Student: A tryptophan sits on a helix of this target, between a run of glutamates and a hydrophobic patch. The target is a DUF664 domain-containing protein from Chloroflexota, and the design is a 78-residue minibinder.

Target: MVYEAESGQRRWLLKAVRESSGELFSQFQGVNETALRWRPARGEWCLKEVAAHLRDAELLYQRQIELIVREPEPRLPHEPIDVLPSENDYRDEPLQRLLQEYEEAREETVWLLRMLGEDEWQRCGLHPYRGRISLYDIARELHEHDLEHLYQARRLRESLLARR

Starting binder: MSREDRDALRSQLRKRLFSAIRRYRRGSSDDDDDDDDDDDDSSVVSPEELETLVRAYFKLSGASEEFANFFISLIKRR

Computed backbone of the complex, before any changes:
């Protein structure tokens, strides 16, 4: 039955985003403050900046989900993927606060998506660069975004180990 | 209230909130088998208690009242 296949797809995506966020969260453990603030090159991010981005991106995804559920085909808020406020030095924020806020936001996002039915998951919003995207597309992006930053975080950790 | 006290309270409210959501919605869906924790009690969570927890949690998180209302509406519609 079509509904059963779709329910399995939603359940798989929710499990995937929980697992990938957990893998990503683990990358920040056991790293001293100097290493957390280290940027490998000009214009690249340190681990703390990755954590801050994950938190901010999650809140943006939540807003996109809220709009799609509440309005027919809303224009979605969007921020450039590589924007770190250069005016805000996130390296001065405690890592545990950044991670706690990210983890809490992801848990909120998973519950939002879990409470929605198939008709809502099929609803779309209008993204300036991606066009018409559904909640399925947003859930896939959540997962893919985690994997992209997981790779980034792993490379940062490898570079830090090579320097010691 | 200090920032540390606020963060600690929010963390405790988070644990209670998502446990309560799970208990409240357990009667409407049986497909939630990834949340295996030891907080398995059969106590009923009233809609009013759940709303209070959601509002307190999101207030400490800095979320808008509109977002909290949205979240509550999803929980209660089952």
């Amino acid at each position: 039955m079509v509904y059963e296949a779709e329910s399995g797809q939603r359940r798989w995506l929710l499990k995937a985003v929980r697992e990938s966020s957990g893998e990503l969260f683990s990358q920040f453990q056991g790293v001293n403050e100097t290493a957390l603030r280290w940027r490998p090159a000009r214009g690249e991010w340190c681990l703390k900046e990755v954590a801050a981005h994950l938190r901010d991106a999650e809140l943006l995804y939540q807003r996109q989900i809220e709009l799609i559920v509440r309005e027919p085909e809303p224009r979605l808020p969007h921020e450039p993927i590589d924007v770190l406020p250069s005016e805000n030095d996130y390296r001065d924020e405690p890592l545990q606060r950044l991670l706690q806020e990210y983890e809490e936001a992801r848990e909120e996002t998973v519950w939002l998506l879990r409470m929605l039915g198939e008709d809502e998951w099929q609803r779309c919003g209008l993204h300036p660069y991606r066009g018409r995207i559904s909640l399925y597309d947003i859930a896939r992006e959540l997962h893919e975004h985690d994997l992209e930053h997981l790779y980034q975080a792993r490379r940062l950790r490898e570079s830090l180990l090579a320097r010691r | 209230m200090s920032r540390e006290d606020r963060d600690a309270l929010r963390s405790q409210l988070r644990k209670r909130l998502f446990s309560a959501i799970r208990r409240y919605r357990r009667g409407s869906s049986d497909d939630d088998d990834d949340d295996d924790d030891d907080d398995d009690d059969s106590s009923v969570v009233s809609p009013e208690e759940l709303e209070t927890l959601v509002r307190a949690y999101f207030k400490l998180s800095g979320a808008s009242e509109e977002f909290a209302n949205f979240f509550i509406s999803l929980i209660k519609r089952r």

How do they meet?

Tutor: Every structure and outcome here comes from a model's prediction, and none from an experiment. That tryptophan, target Trp111, lies against Phe18, Ile21 and Arg22 of the binder's first helix, whose Arg10 and Arg14 pair with the glutamates. The second helix sets Tyr57 and Phe58 against target Glu108, and the third covers target Leu112, Met115 and Leu116. Each round mutates the incumbent, the best design so far, and is judged against it.

Student: What do R10Q and Y57R do in round 1?

Tutor: Their predicted effect is strongly negative. Binder Arg10 has a salt bridge with target Glu104, and binder Tyr57 hydrogen-bonds to target Glu108. The variant cannot be placed reliably, so losing the charge or the ring is only a possible cause.

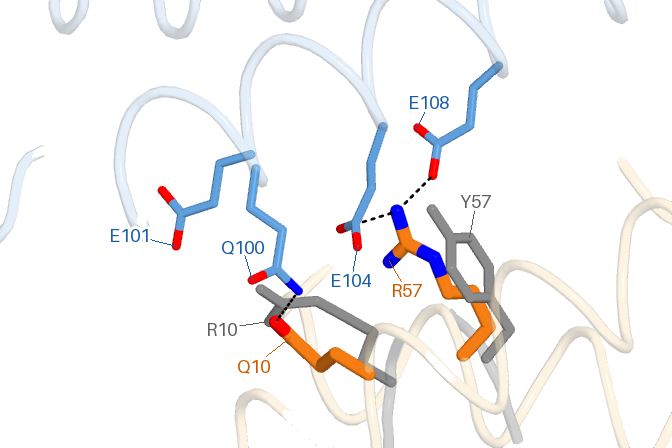
Y57R and R10Q near target Gln100, Glu101, Glu104 and Glu108, with old side chains gray, new ones orange and target residues blue. Only one of the repeated predictions is pictured each time, with dashes for its possible hydrogen bonds; the text counts only contacts that most of the models share.

Student: And round 2, E4D with R14F?

Tutor: The predicted effect is again very negative. Binder Phe14 rests on target Glu104 and Glu107 but gives up arginine's salt bridges to Glu103 and Glu107. Binder Asp7 also lets go of target Arg97 and Gln100. Position 4 has no lasting contact either way.

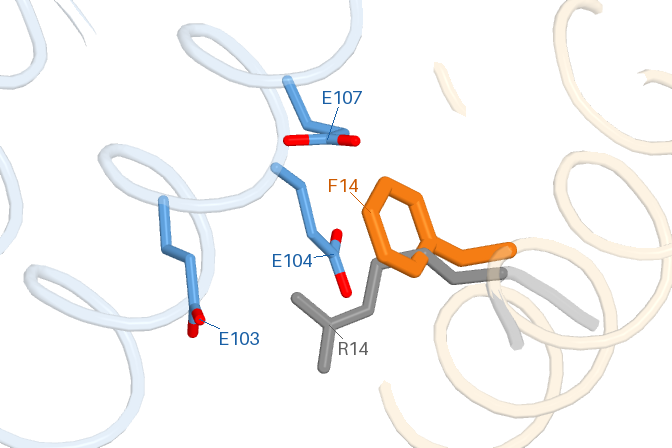
R14F beside target Glu103, Glu104 and Glu107.

Student: Round 3 pairs R14L with R77F.

Tutor: That has a large negative predicted effect. Binder Arg77, in the terminal loop, bonds to the backbone of target Met115 and pairs with Glu120. Neither hydrophobic replacement can make arginine's polar contacts, which may be why no dependable pose emerges.

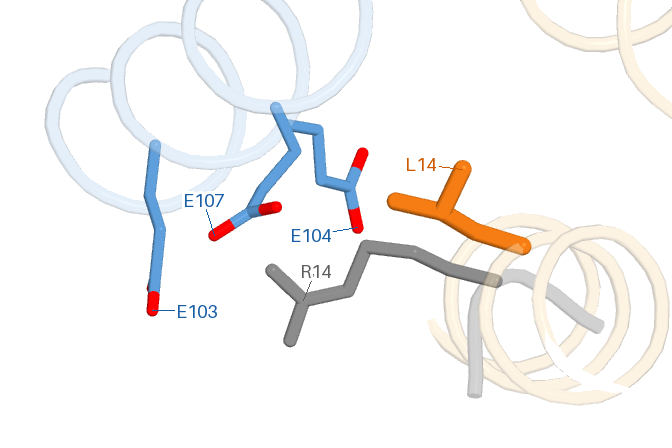
R14L with target Glu103, Glu104 and Glu107.

Student: What about F18E, I21L, D32T and Y57W in round 4?

Tutor: The predicted effect is neutral, so the incumbent stays. Binder Glu18 hydrogen-bonds to target Trp111 and pairs with target Arg18 and Arg114, though close to the like-charged Glu107. Binder Leu21 reaches target Met115, and Trp57 keeps the hydrogen bond to target Glu108. However, binder positions 32 and 7 lose their salt bridges to target Arg114 and Arg97. Gains and losses may cancel.

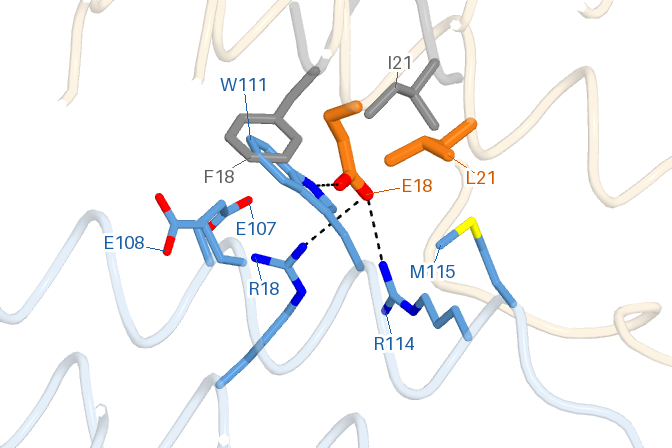
F18E and I21L among target Arg18, Glu107, Trp111, Arg114 and Met115.

Student: Round 5 brings F67E and R77H.

Tutor: The prediction is sharply negative, with no trustworthy placement. Binder Phe67 lies on target Leu112, where a carboxylate would plausibly be unwelcome. Histidine, shorter than arginine and mostly uncharged, is also a doubtful partner for target Glu120.

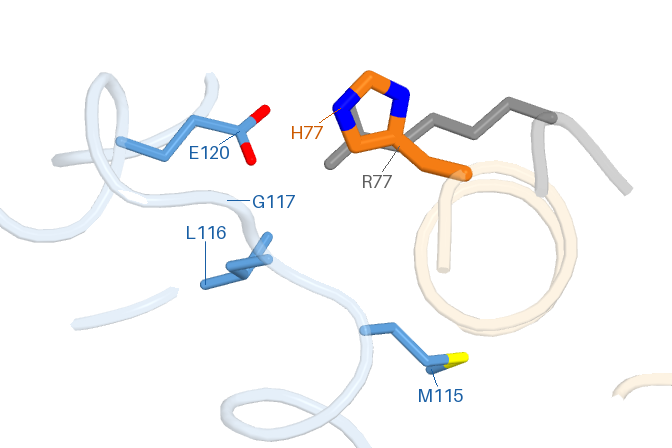
R77H laid onto the earlier design's pose, near target Met115, Leu116, Gly117 and Glu120.

Student: How does round 6 go, with F18I, D32L, Y57F and F58W?

Tutor: Its predicted effect is negative. The binder shifts, with Ile18, Phe57 and Trp58 all against target Trp111. Phe57 lacks the hydroxyl that bonds to target Glu108, and Leu32 cannot pair with target Arg114. Gathering hydrophobic groups around the tryptophan apparently does not compensate.

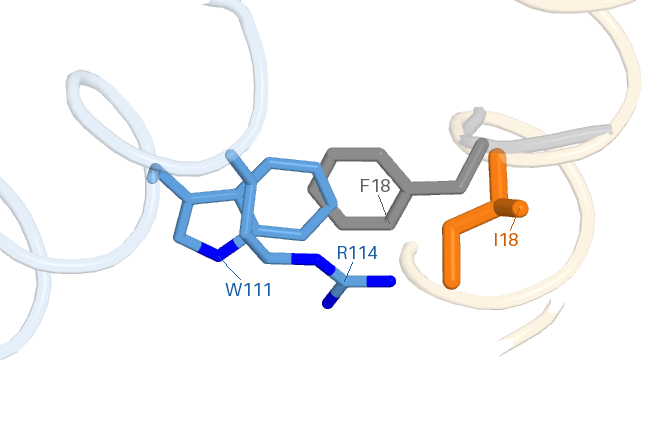
F18I by target Trp111 and Arg114, with the old binder laid onto the new pose.

Student: Round 7 has F18W, F58V, E66A and F70Y.

Tutor: Together they have a strongly negative predicted effect. In the incumbent, Phe18 touches target Trp111, Phe58 touches target Glu108, and Phe70 spans target Glu66, Val69, Arg70 and Leu112. The binder's own Glu66 pairs with target Arg70. All three helices change and the new pose is uncertain, so no single cause stands out.

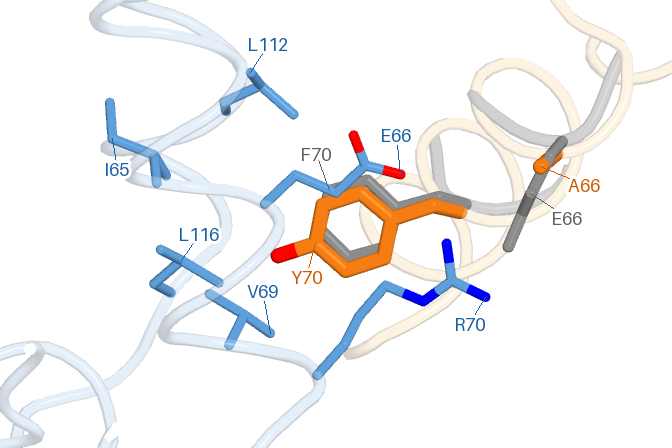
F70Y and E66A laid onto the earlier design's pose, near target Glu66, Val69, Arg70 and Leu112.

Student: What about E4D and A63R in round 8?

Tutor: The predicted effect is strongly positive, and this becomes the incumbent. Neither old residue has a stable contact. Now binder Arg63 reaches from a loop to hydrogen-bond with target Gln62 and pair with Glu108, while binder Asp4 pairs with target Arg97. Adding complementary charge at an idle position probably helps, although nothing separates the two mutations' contributions.

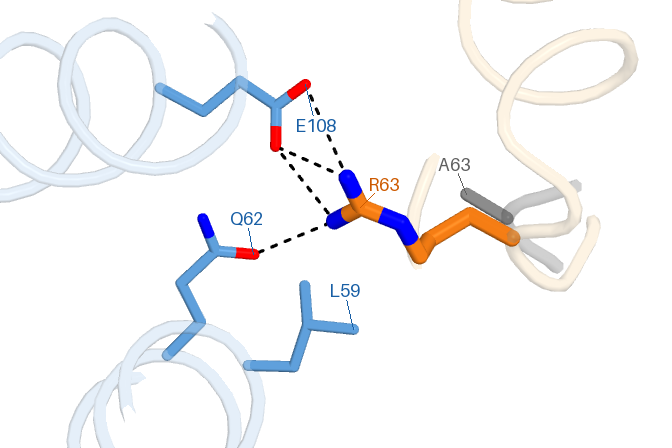
A63R with target Leu59, Gln62 and Glu108.

Student: Round 9 adds F58M and F70N to that design.

Tutor: Here the predicted effect is negative. Binder Met58 still touches target Glu108, but Asn70 keeps only target Arg70 from the ring's broad footprint. Binder Phe67 also leaves target Leu112, so poorer coverage of the hydrophobic patch is a likely cost.

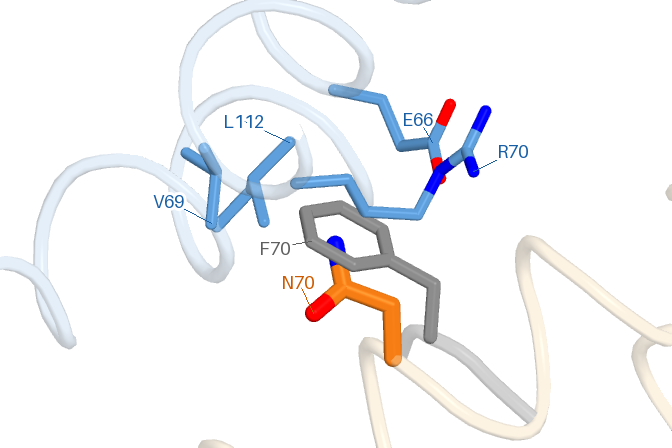
F70N beside target Glu66, Val69, Arg70 and Leu112.

Student: And D7E with R22A, in round 10?

Tutor: Negative too, by prediction. Binder Glu7 keeps the salt bridge to target Arg97 but loses the backbone hydrogen bond to Gln100, and binder Asp4 parts from Arg97. Binder Ala22 still touches target Trp111. The longer acid may unsettle this end of the helix, but shortening residue 22 could also matter.

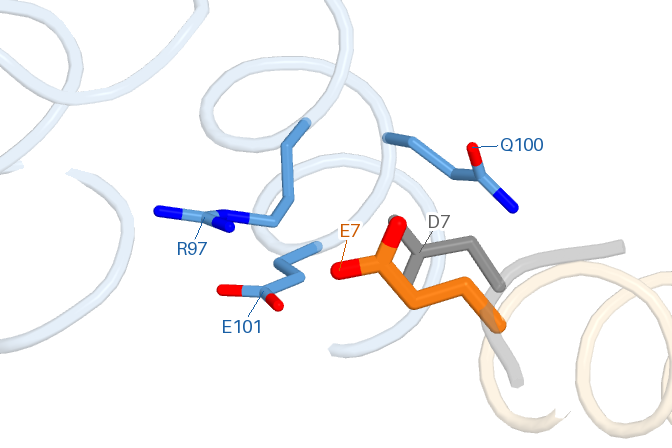
D7E near target Arg97, Gln100 and Glu101.

Student: Round 11 combines R25M, R63N, L74E and I75A.

Tutor: The predicted effect is heavily negative, and the binder finds no convincing position. Its Arg25, Leu74 and Ile75 surround target Met115 in the incumbent. A charge and a much smaller side chain probably suit that greasy spot poorly, and Asn63 cannot keep the salt bridge to target Glu108.

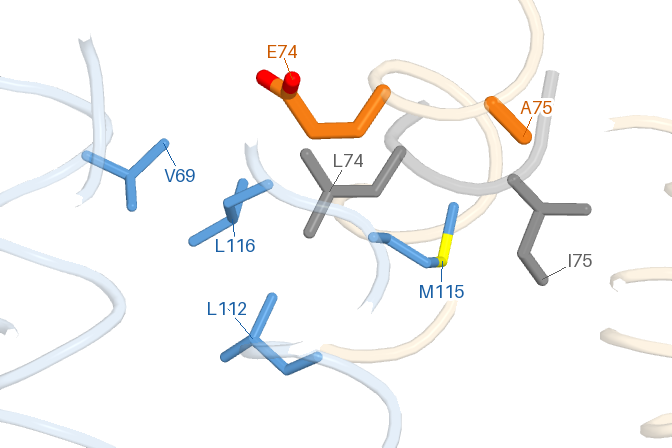
L74E and I75A with target Val69, Leu112, Met115 and Leu116.

Student: What follows from R14E, F18Y, D35Q and E66Q in round 12?

Tutor: A large negative predicted effect. Binder position 14 leaves the target's glutamates for Trp111 as the pose shifts, plausibly because its reversed charge repels them. Binder Tyr18 lies on target Trp111 and Arg114. The two glutamines replace marginal contacts and find no regular partner.

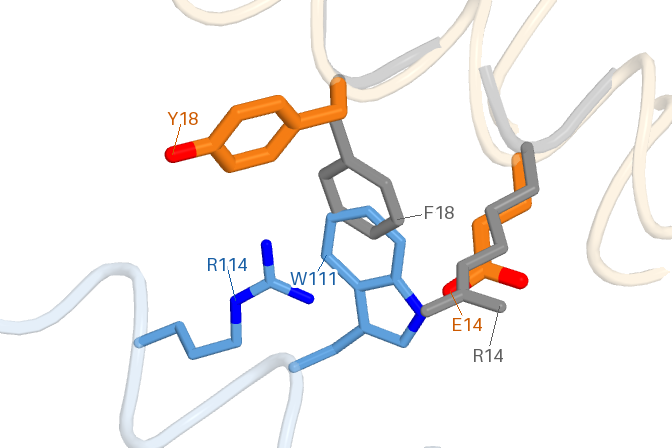
R14E and F18Y by target Trp111 and Arg114, with the old binder laid onto the new pose.

Student: Round 13 is D7F, F18L, F58V and E66D.

Tutor: That set is strongly negative in the prediction. Binder Phe7 touches target Arg97 and Gln100 without aspartate's polar bonds. The smaller Leu18 and Val58 lose target Glu107 and Glu108 respectively, while binder Asp66 remains peripheral. Several losses probably add up.

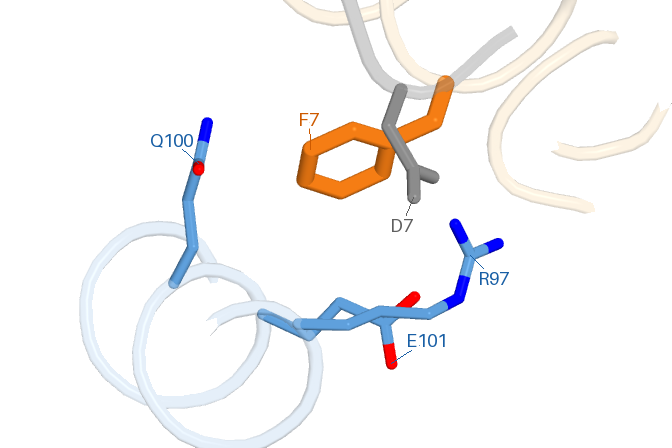
D7F beside target Arg97, Gln100 and Glu101.

Student: How about R10K, R14M, F71S and L74P in round 14?

Tutor: The predicted effect is negative, and the binder sits differently. Its Lys10 now pairs with target Asp119 and Glu120, and Met14 lies on target Val69 and Leu116, both away from Glu104. Binder positions 71 and 74 move from the hydrophobic patch to target Trp111. Serine offers little hydrophobic surface and proline tends to disrupt helices, which may encourage the rearrangement.

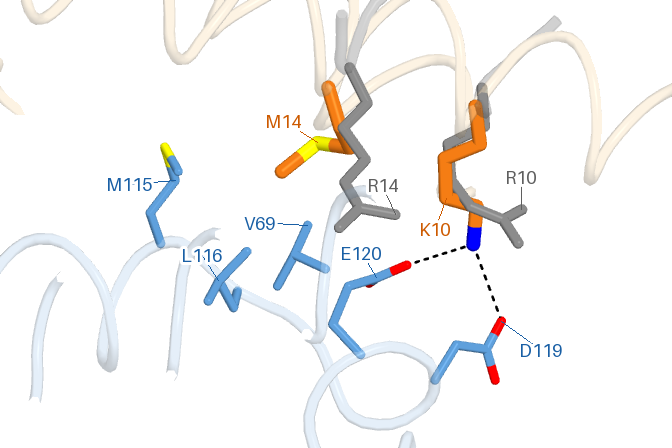
R14M and R10K near target Val69, Leu116, Asp119 and Glu120, with the old binder laid onto the new pose.

Student: Round 15 makes F18Y and I21V.

Tutor: These come out negative in predicted effect. Binder Tyr18 keeps target Trp111 but loses Glu107, and Val21 no longer reaches the tryptophan. Valine may simply be too short, though the tyrosine's added hydroxyl could contribute.

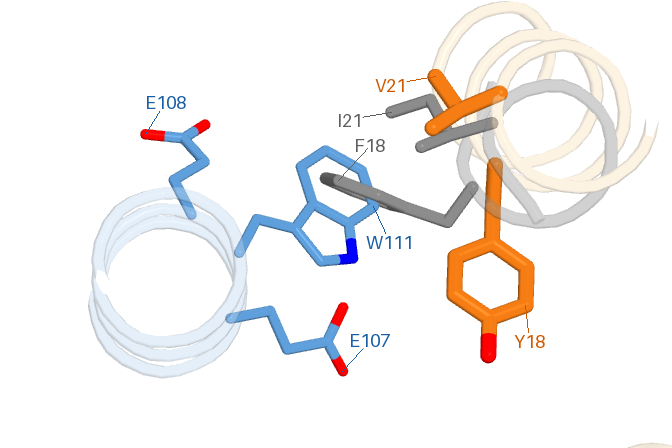
F18Y and I21V with target Glu107, Glu108 and Trp111.

Student: And round 16, R10K with L74F?

Tutor: The predicted effect is strongly negative. Yet binder Lys10 keeps the salt bridge to target Glu104, and Phe74 adds target Val69 and Leu112 to leucine's contacts. Binder Arg3, Asp4 and Asp7 do lose contacts around target Arg97 and Gln100, but the contacts do not readily explain so large a drop.

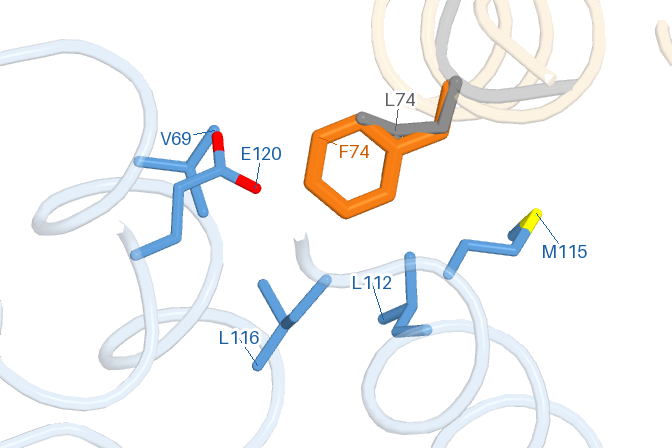
L74F among target Val69, Leu112, Met115, Leu116 and Glu120.

Student: Round 17 brings S11I, R14F, I21L and E66A.

Tutor: Their predicted effect is positive, giving a new incumbent. Binder Ile11 settles on target Gln100, which serine only grazes. Phe14 trades salt bridges for packing on target Glu104 and Glu107, while binder Arg22 picks up a bridge to Glu107, perhaps compensating. Leu21 keeps target Trp111, and binder Ala66 stays marginal. R14F also appears in round 2's negative result, so it may depend on its companions or merely be carried by them.

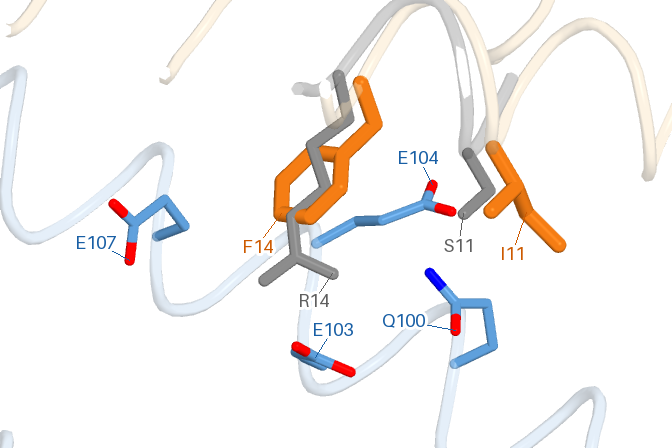
R14F and S11I with target Gln100, Glu103, Glu104 and Glu107.

Student: Which design is best overall?

Tutor: The one from round 17, carrying E4D, S11I, R14F, I21L, A63R and E66A. Against the start, the predicted effect is strongly positive, and the interface is modelled with confidence.

Final binder: MSRDDRDALRIQLFKRLFSALRRYRRGSSDDDDDDDDDDDDSSVVSPEELETLVRAYFKLSGRSEAFANFFISLIKRR

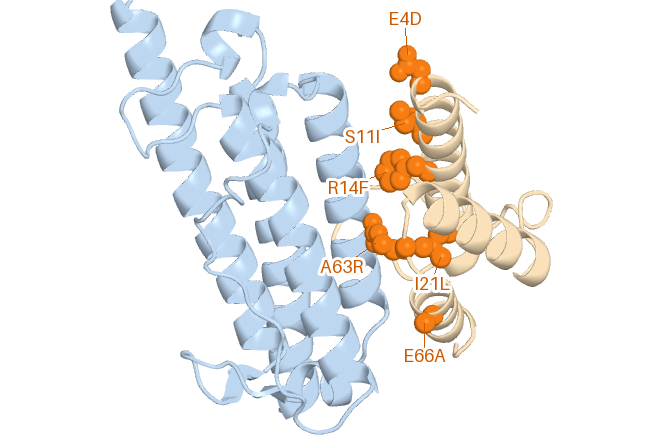
The whole final complex, with the target pale blue, the binder pale orange and side chains that differ from the start as orange spheres.

Student: So what does this target want from a binder?

Tutor: The predictions favor hydrophobic cover around the tryptophan and the neighboring patch, with polar partners for the glutamates. Target Trp111 takes a ring and long side chains, supplied by binder Phe18, Leu21, Arg22 and Arg25. Target Leu112, Met115 and Leu116 take the binder's aromatic Phe67, Phe70 and Phe71 and aliphatic Leu74 and Ile75.

For the acidic surface, they favor binder arginines at 10, 22, 63 and 77, paired with target Glu104, Glu107, Glu108 and Glu120 respectively, and a hydrogen-bonding aromatic at 57 beside Phe58. Binder position 14 can hold arginine or, in suitable company, phenylalanine.

They disfavor designs with acids at binder positions 14, 67 or 74, or smaller side chains at 21, 58, 70 or 71, and extra bulk is no guarantee of improvement. Because every round changes several residues, these preferences are inferred from combinations. The best-supported course is to keep the hydrophobic patch covered while giving idle positions side chains that complement the target nearby.